Substitutions in a minibinder against a radical SAM-linked protein from Bacillota

Target sequence: MLEQPQKVRLFFTKLDRAKYISHLDMNRCMSRALKRSGLPVWYTGGFNPHMYLTFPLPLSLGCESSYECVDLKMTRQVALDSIAEKVNACLPPDIQVFAAGPQKMDQKEIAWADYEMVLAGEEGFEQKLEEYLNRSQINVIKKTKKGEKGIDIRPLFSVVSLKASEGTVLATMRFATGIEVNINPSLLLDNAPFRLDVRSLKRVMVYNKQMQPFC

Starting binder, 63 residues: MLKNVEIDLGGLTVHKRHLNELLEKAERLLAEQARTGKRQVARLYGQAIIVEADGSVYIKPAQ

Predicted structure:
């Protein structure tokens, strides 16, 4: 009698220099750590077996995150509270699992993501930034596979908080990140009509359409 | 130090080291609330850490 596979979602951070690890290398890094952890991870069948990992919302190169997810299966039931310690022993310090749980939500339910960012610029940029973000329309050129397309991105983001501090602005912004409608933060930030330096960018949360934490 | 913190991790099993970091952050927010008398909020590891103006402390999924 075969036990049913346990579907697991791991939540991890990708911080500091780990932001320069590509998605392909992230997959390799996580796979190696899981293999070395001794956990009974499920592998694909066939003549080229590999560890089947799914990242519900891949992270752009150069972006940090405190709320990343990876899906996998165990070949048998594993105590969820035993997973992080075993995997973290085999991960670099800039990539750490902080929680585990069942795969409650399908990745197709993802709709929004929150990013914290530190912004800087020339003297007076704070007012220009506020004026830019408060426009009723923000029309930008988005590159698509079919060419360039004009789009109003104002309905695709919101400002959660904006706080000036010692020549910088600490912002938290929410971006549409669903299957049908999505933008990345760079589409807003790179199209500002004034110099805007993005000193850091970190994804801090992912939500479904009902603004519930994706888990 | 923290007496009456309400913790709801949204059904996630949080690693003990990271839970300790959440609690340490909550202690710092409580100290700031004591100094200012104002509500304090932070987010860490997908959780909201909330110290209300009356000093009540909550850790729950971020919204």
């Amino acid at each position: 009698m075969l036990e049913q596979p346990q579907k697991v979602r791991l939540f991890f951070t990708k911080l500091d220099r780990a932001k320069y690890i590509s998605h392909l290398d992230m997959n390799r890094c996580m796979s190696r750590a899981l293999k070395r952890s001794g956990l009974p991870v499920w592998y694909t069948g066939g003549f080229n077996p590999h560890m089947y990992l799914t990242f519900p919302l891949p992270l752009s190169l150069g972006c940090e995150s405190s709320y990343e997810c990876v899906d996998l299966k165990m070949t048998r039931q594993v105590a969820l509270d035993s997973i992080a310690e075993k995997v973290n022993a085999c991960l670099p310090p800039d990539i750490q699992v902080f929680a585990a749980g069942p795969q409650k939500m399908d990745q197709k339910e993802i709709a929004w993501a929150d990013y914290e960012m530190v912004l800087a610029g020339e003297e007076g940029f704070e007012q220009k930034l506020e004026e830019y973000l408060n426009r009723s329309q923000i029309n930008v050129i988005k590159k698509t596979k079919k060419g360039e397309k004009g789009i109003d991105i104002r309905p695709l983001f919101s400002v959660v908080s904006l706080k000036a501090s010692e020549g910088t602005v600490l912002a938290t912004m929410r971006f549409a990140t669903g299957i049908e409608v999505n933008i990345n933060p760079s589409l807003l930030l790179d199209n500002a009509p004034f110099r805007l330096d993005v000193r850091s960018l970190k994804r801090v949360m992912v939500y479904n359409k009902q603004m519930q934490p994706f888990c | 130090m923290l007496k009456n913190v309400e913790i709801d991790l949204g059904g996630l099993t949080v690693h003990k080291r990271h839970l300790n970091e959440l609690l340490e952050k909550a202690e710092r927010l409580l100290a700031e609330q004591a100094r200012t008398g104002k509500r304090q909020v932070a987010r860490l590891y997908g959780q909201a850490i909330i110290v209300e103006a009356d000093g009540s402390v909550y850790i729950k999924p971020a919204q």

The target site includes a strand carrying Phe98 and Ala100, a helix carrying Leu80 and Asp81, and a region around Asp114, Tyr207 and Pro213. All structures and binding effects here are computed, not measured. Each candidate is made from the baseline, the best design so far, and compared with it.

Binder Arg43 forms a salt bridge with target Asp114 and a hydrogen bond with Tyr207, close to the like charge of Arg174. What does R43H do to affinity?

Prediction: It reduces it. His43 makes no lasting target contact, probably because a shorter, mostly neutral side chain cannot replace the salt bridge.

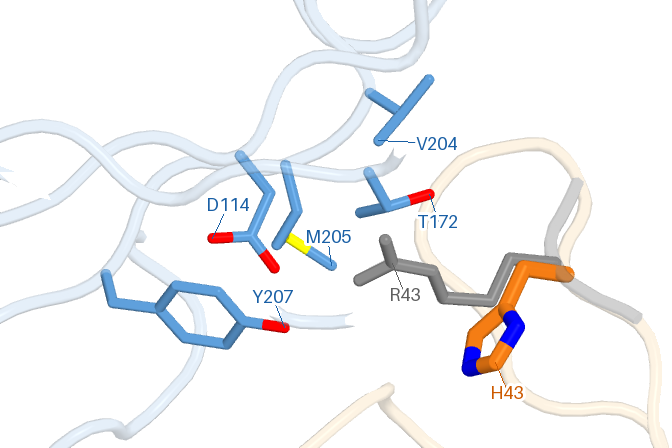
R43H near target Asp114 and Tyr207, with the old side chain gray, the new one orange and target residues blue. Here and below, any dashes link polar atoms that lie close in one sampled model; the discussion ignores those that don't recur across predictions.

In the binder's loops, the Gly10 backbone hydrogen-bonds to target Lys104, Thr13 rests against Leu80 and Asp81 and pairs its backbone with Ala100, and Ala62 grazes Met205, Tyr207 and Pro213. Does G10W/T13M/A62I weaken or strengthen the association?

Prediction: It weakens it greatly. The binder cannot be placed reliably. Added bulk may disrupt the loop contacts, but no single substitution can be blamed.

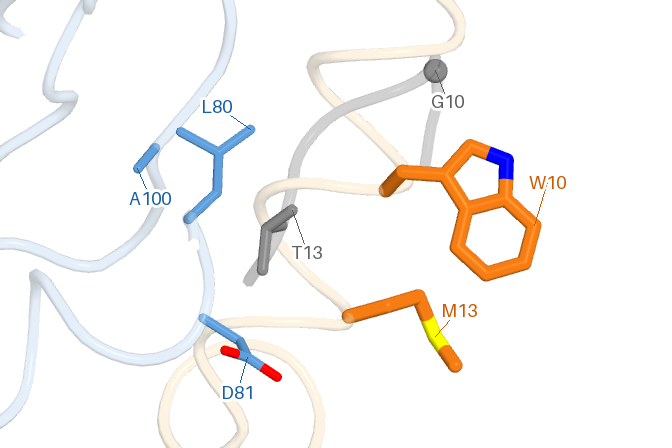
T13M and G10W laid onto the earlier design's pose, with target Leu80, Asp81 and Ala100.

Binder Arg17 hydrogen-bonds to target Gln96, Arg43 pairs with Asp114, and Pro61 brushes Pro213. Is R17K/R43A/P61L a stronger binder?

Prediction: No, it binds about as well, and the baseline stays. Lys17 only skims Gln96 and Ala43 loses the salt bridge, while Leu61 settles against target Met205, Pro213 and Cys215, and binder Gln63 meets Pro213. New nonpolar contact plausibly offsets the polar losses.

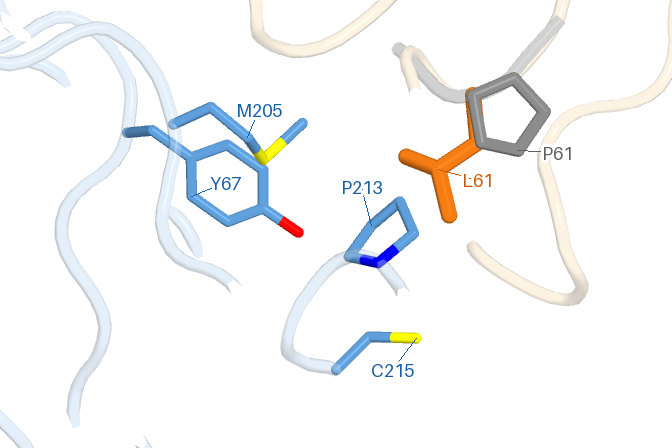
P61L with target Tyr67, Met205, Pro213 and Cys215.

Binder Tyr45, in a loop, lies against target Thr13 and Phe98. What does Y45H do to affinity?

Prediction: It reduces it. His45 keeps Phe98 but loses target Thr13, suggesting that the smaller, more polar ring covers this patch less well.

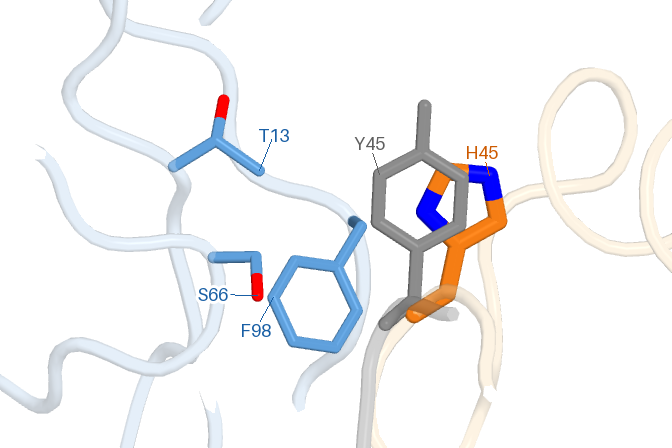
Y45H with target Thr13, Ser66 and Phe98.

His18, in the binder's first helix, shares target Phe98 with binder Tyr45, while Ala62 sits loosely by target Pro213. Does H18W/Y45M/A62M weaken or strengthen the association?

Prediction: It weakens it sharply. No dependable binding arrangement emerges. Changing both of these Phe98 partners together may be responsible.

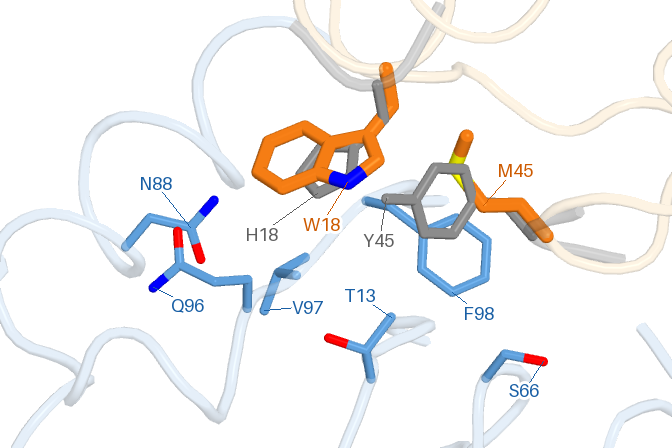
H18W and Y45M with target Thr13, Gln96 and Phe98.

Binder Gly11 lightly contacts target Pro102 and Lys104, Val14 grazes Phe98 and Ala99, and His18 leans on Phe98. Is G11N/V14E/H18Y a stronger binder?

Prediction: No, it is far weaker, and its position on the target is uncertain. One possible cause is the charge of Glu14 beside a nonpolar patch; another is the loss of glycine's flexibility.

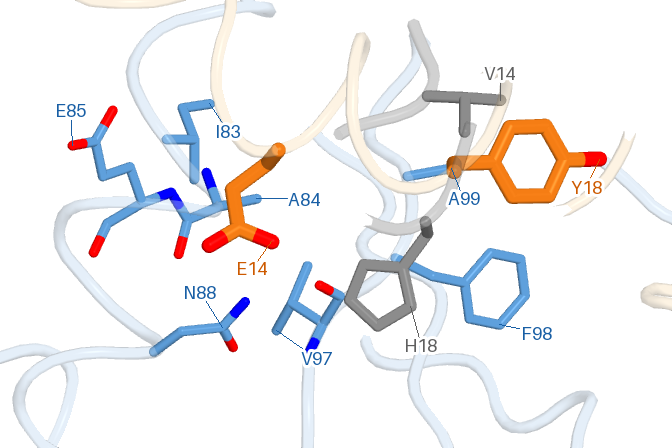
H18Y and V14E laid onto the earlier design's pose, with target Glu85, Phe98 and Ala99.

Binder Thr13 contacts target Leu80, Asp81 and Ala100, His18 contacts Phe98, and helical Asn20 has no regular target partner. What does T13V/H18Y/N20K do to affinity?

Prediction: It raises it, and this candidate becomes the baseline. Val13 and Tyr18 keep the same partners, and Lys20 stays off the target. Binder Arg43 fits closer to Asp114, while Arg17 loses its hydrogen bond to Gln96. Valine replaces threonine's hydroxyl with a methyl, which may suit Leu80, and tyrosine may cover Phe98 better, but their effects cannot be separated.

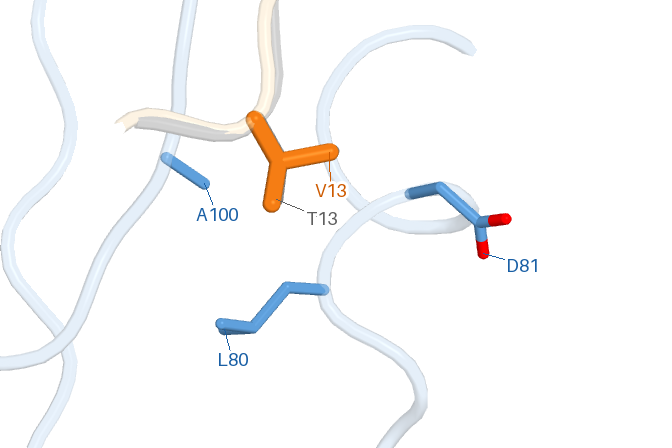
T13V with target Leu80, Asp81 and Ala100.

Binder Gly10 now skims target Lys104 and Cys215, Tyr18 lies against Phe98, and Gly46 brushes Tyr67 and Met205. Does G10K/Y18G/G46Y weaken or strengthen the association?

Prediction: It weakens it greatly, leaving no trustworthy placement. Removing a ring from Phe98, loosening the helix with glycine and crowding the loops could each contribute.

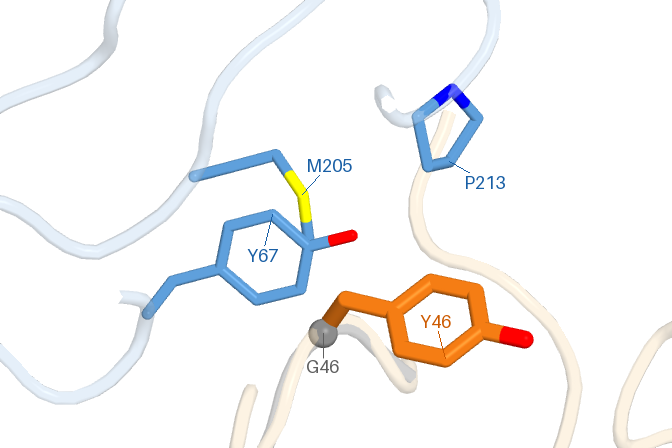
G46Y with target Tyr67, Met205 and Pro213.

Gln47, in the binder's third strand, has no persistent target contact. Is Q47Y a stronger binder?

Prediction: Yes, stronger, and Q47Y joins the baseline. Tyr47 has no persistent target contact either, so the contacts do not explain the gain.

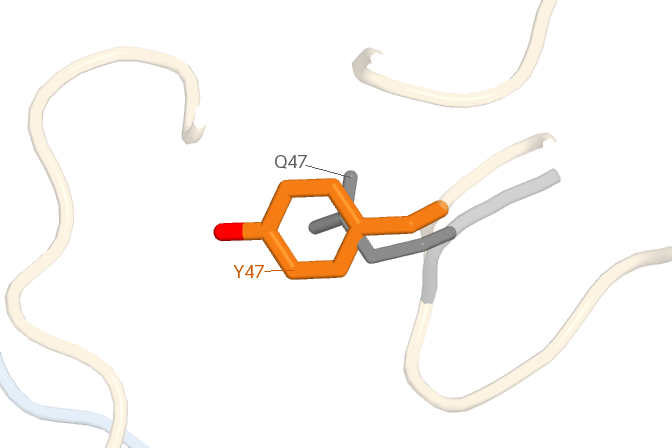
Q47Y, with no target residue close enough to be drawn.

Binder Val13 meets target Leu80 and Asp81, Val14 grazes Phe98 and Ala99, and His15 lies against Ala84, Glu85 and Phe98. The Val13 and His15 backbones also hydrogen-bond to the target strand. What does V13A/V14L/H15T do to affinity?

Prediction: It reduces it severely. The complex is poorly defined. Smaller side chains at binder positions 13 and 15 may leave the backbone pairing unsupported.

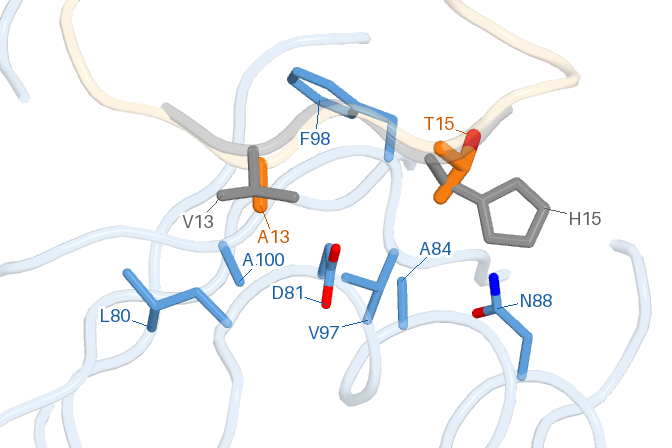
H15T and V13A with target Leu80, Ala84, Phe98 and Ala100.

Binder Val13 sits against target Leu80, Arg43 bonds with Asp114 and Tyr207, and Gly46 lies near Tyr67 and Met205. Does V13Y/R43Y/G46V weaken or strengthen the association?

Prediction: It weakens it greatly. New contacts cannot be assigned with confidence. Tyrosine cannot form the salt bridge, and extra bulk in the loops may compound that loss.

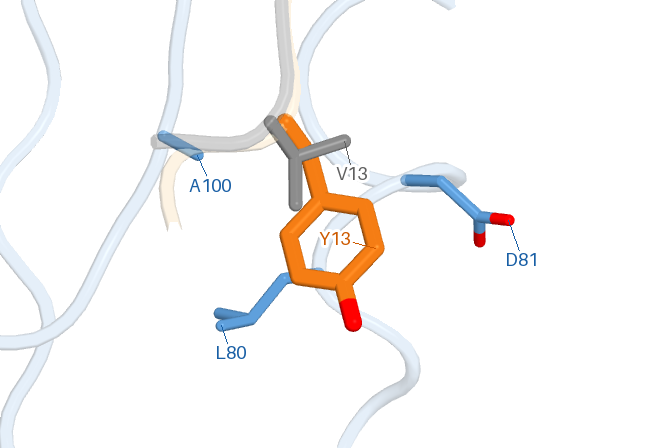
V13Y with target Leu80, Asp81 and Ala100.

Binder Leu12 nestles against target Phe11 and Ala99, Arg43 pairs with Asp114, and terminal Gln63 skims Tyr207, Gln210 and Met211. Is L12F/R43F/Q63F a stronger binder?

Prediction: No, it is much weaker. Phe12 keeps leucine's partners and adds target Ala100, Gly101, Pro102, Lys104 and Cys215, and Phe63 meets Gln212. However, Phe43 disengages and binder Pro61 loses its fit against Pro213. These losses may outweigh the wider contact, or Phe12 may itself fit awkwardly.

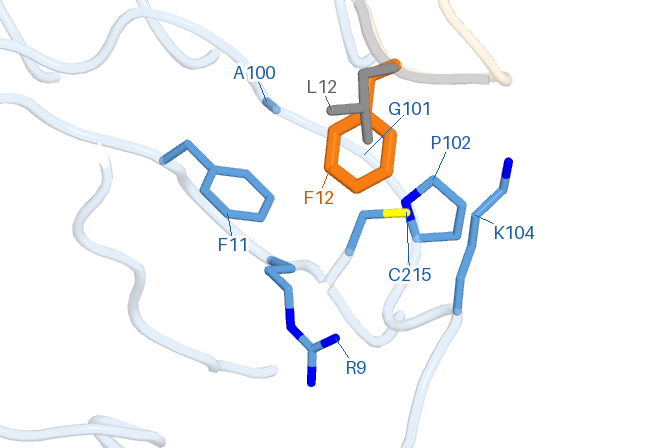
L12F with target Phe11, Pro102, Lys104 and Cys215.

Binder Gly11 brushes target Pro102 and Lys104, Val14 brushes Phe98 and Ala99, and Tyr18 rests on Phe98. What does G11A/V14A/Y18F do to affinity?

Prediction: It reduces it sharply, and no reliable pose is found. These chemically modest substitutions may alter the loop's shape or remove a useful hydroxyl; the contacts do not settle which.

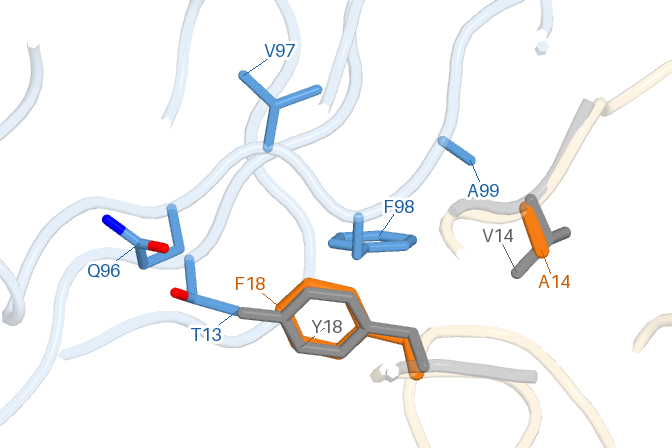
Y18F and V14A with target Gln96, Phe98 and Ala99.

Binder Gly46, in the loop just before the third strand, makes only slight contact with target Tyr67 and Met205. Does G46K weaken or strengthen the association?

Prediction: It weakens it greatly. This substitution alone leaves the binder without a clear placement. The loop probably needs glycine's backbone freedom or small size, which also fits the losses in candidates carrying Tyr46 and Val46.

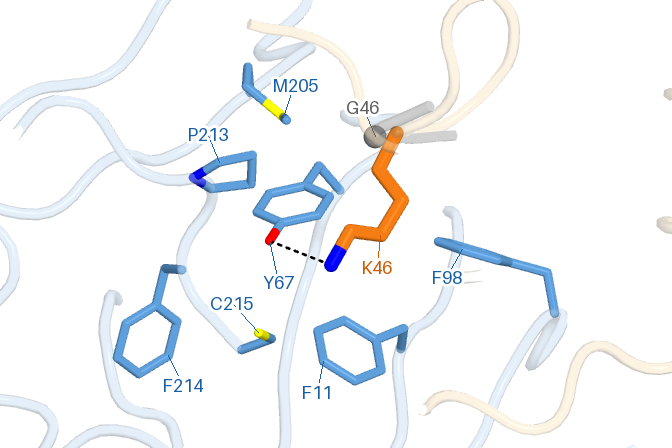
G46K with target Tyr67, Phe98, Met205 and Pro213.

Binder Tyr18 and Tyr45 both contact target Phe98, Tyr45 also reaches target Thr13, and Pro61 lies against Pro213. Is Y18A/Y45M/P61V a stronger binder?

Prediction: No, it is far weaker. Ala18 and Met45 still reach Phe98, and Val61 keeps Pro213, but contact with target Thr13 disappears and binder Arg43 sits less snugly against Asp114. Touching Phe98 is apparently no substitute for flanking it with broad rings.

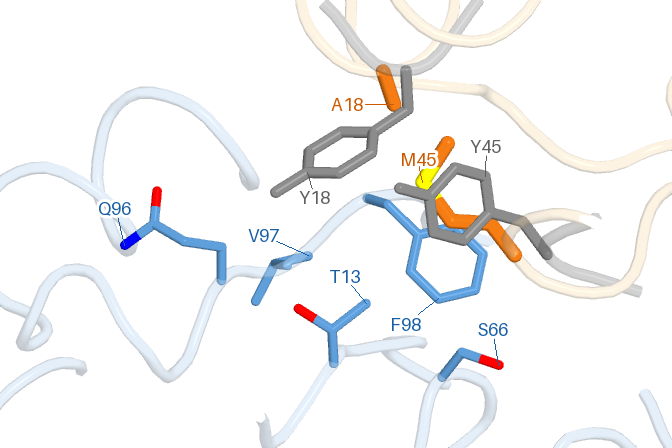
Y45M and Y18A with target Thr13, Ser66 and Phe98.

In the binder's first helix, Arg17 grazes target Gln96 and Ala34 has no regular target partner. Pro61, in its fourth strand, contacts Pro213. What does R17D/A34K/P61M do to affinity?

Prediction: It raises it, and all three substitutions enter the baseline. Asp17 and Lys34 make no lasting target contact, Met61 spans target Tyr67 and Pro213, and binder Arg43 shifts its packing from Asp114 to Val204 while keeping the salt bridge. Methionine's flexible, nonpolar reach is a plausible cause, although the charge changes could also matter.

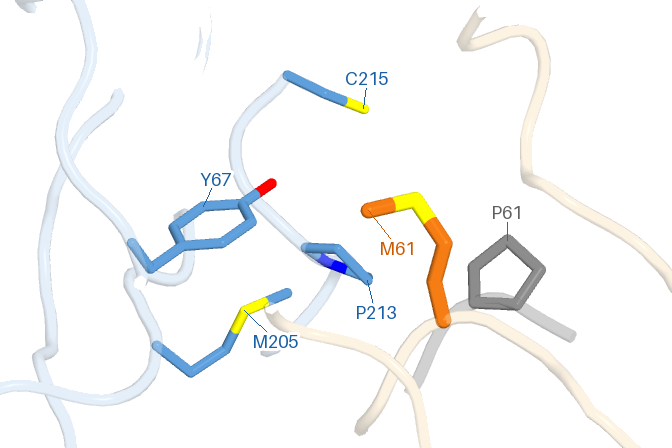
P61M with target Tyr67, Met205, Pro213 and Cys215.

Binder His15 contacts target Ala84, Glu85 and Phe98, Tyr18 contacts Phe98, and Met61 contacts Tyr67 and Pro213. Does H15T/Y18F/M61P weaken or strengthen the association?

Prediction: It weakens it greatly. Thr15 keeps its backbone bond to Phe98 but loses the target helix, Phe18 stays on Phe98, and Pro61 only brushes Pro213. Binder Tyr45 gains target Ser66, while Arg43 loses Val204. Shorter reach at binder positions 15 and 61 probably contributes.

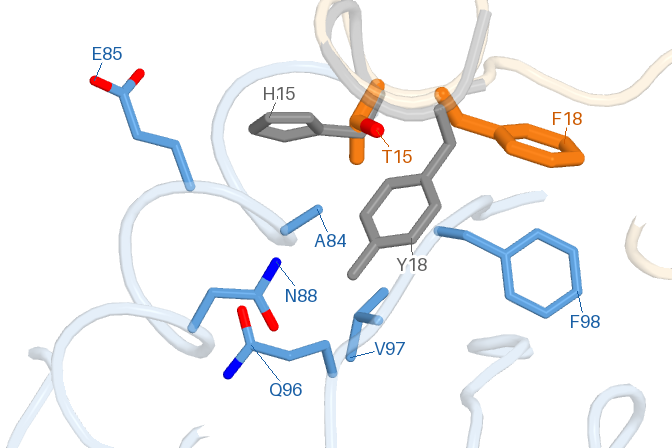
H15T and Y18F with target Ala84, Glu85 and Phe98.

Binder Val13 rests against target Leu80 and Asp81, Tyr18 against Phe98, and Tyr45 against target Thr13 and Phe98. Is V13W/Y18M/Y45W a stronger binder?

Prediction: No, it is much weaker. Trp13 adds target Ala84 and Ala99, and Met18 keeps Phe98, but binder His15 loses Ala84 and Glu85, and Trp45 merely skims Ser66, Tyr67 and Phe98. Trp13 may displace His15, while Trp45 seems to fit its patch poorly.

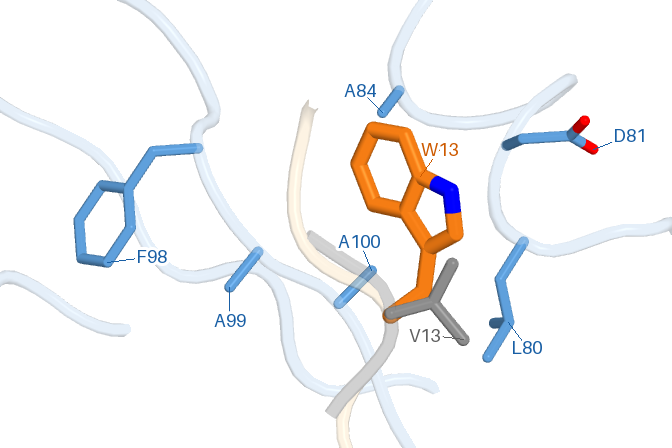
V13W with target Leu80, Asp81, Ala84 and Ala99.

The best design overall carries T13V/R17D/H18Y/N20K/A34K/Q47Y/P61M and is predicted to bind far better than the starting binder.

Final sequence: MLKNVEIDLGGLVVHKDYLKELLEKAERLLAEQKRTGKRQVARLYGYAIIVEADGSVYIKMAQ

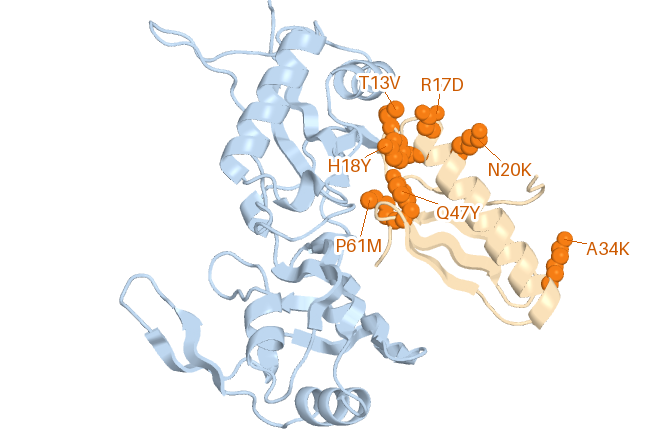
The whole final complex, with the target pale blue, the binder pale orange and side chains that differ from the start as orange spheres.

The predictions favor a binder loop whose backbone pairs with target Ala100 and Phe98 through positions 13 and 15, and bonds to Lys104 through Gly10. Its side chains complete the fit: nonpolar Leu12 against target Phe11 and Ala99, compact Val13 against Leu80, and His15 reaching Ala84 and Glu85. The favored binder also has tyrosines at 18 and 45 around target Phe98, a long, positive Arg43 for Asp114, and a longer nonpolar residue such as methionine at 61 for Tyr67 and Pro213. Binder Tyr47 helps for reasons the contacts do not reveal.

The predictions argue most directly against lysine in place of binder Gly46 and histidine at 43 or 45. Combined substitutions suggest, less certainly, keeping Gly10, Gly11 and Val14, avoiding bulk at 13, and not shortening His15. Extra contact from a large ring is not expected to pay when the salt bridge or the fit around target Phe98 is lost along with it.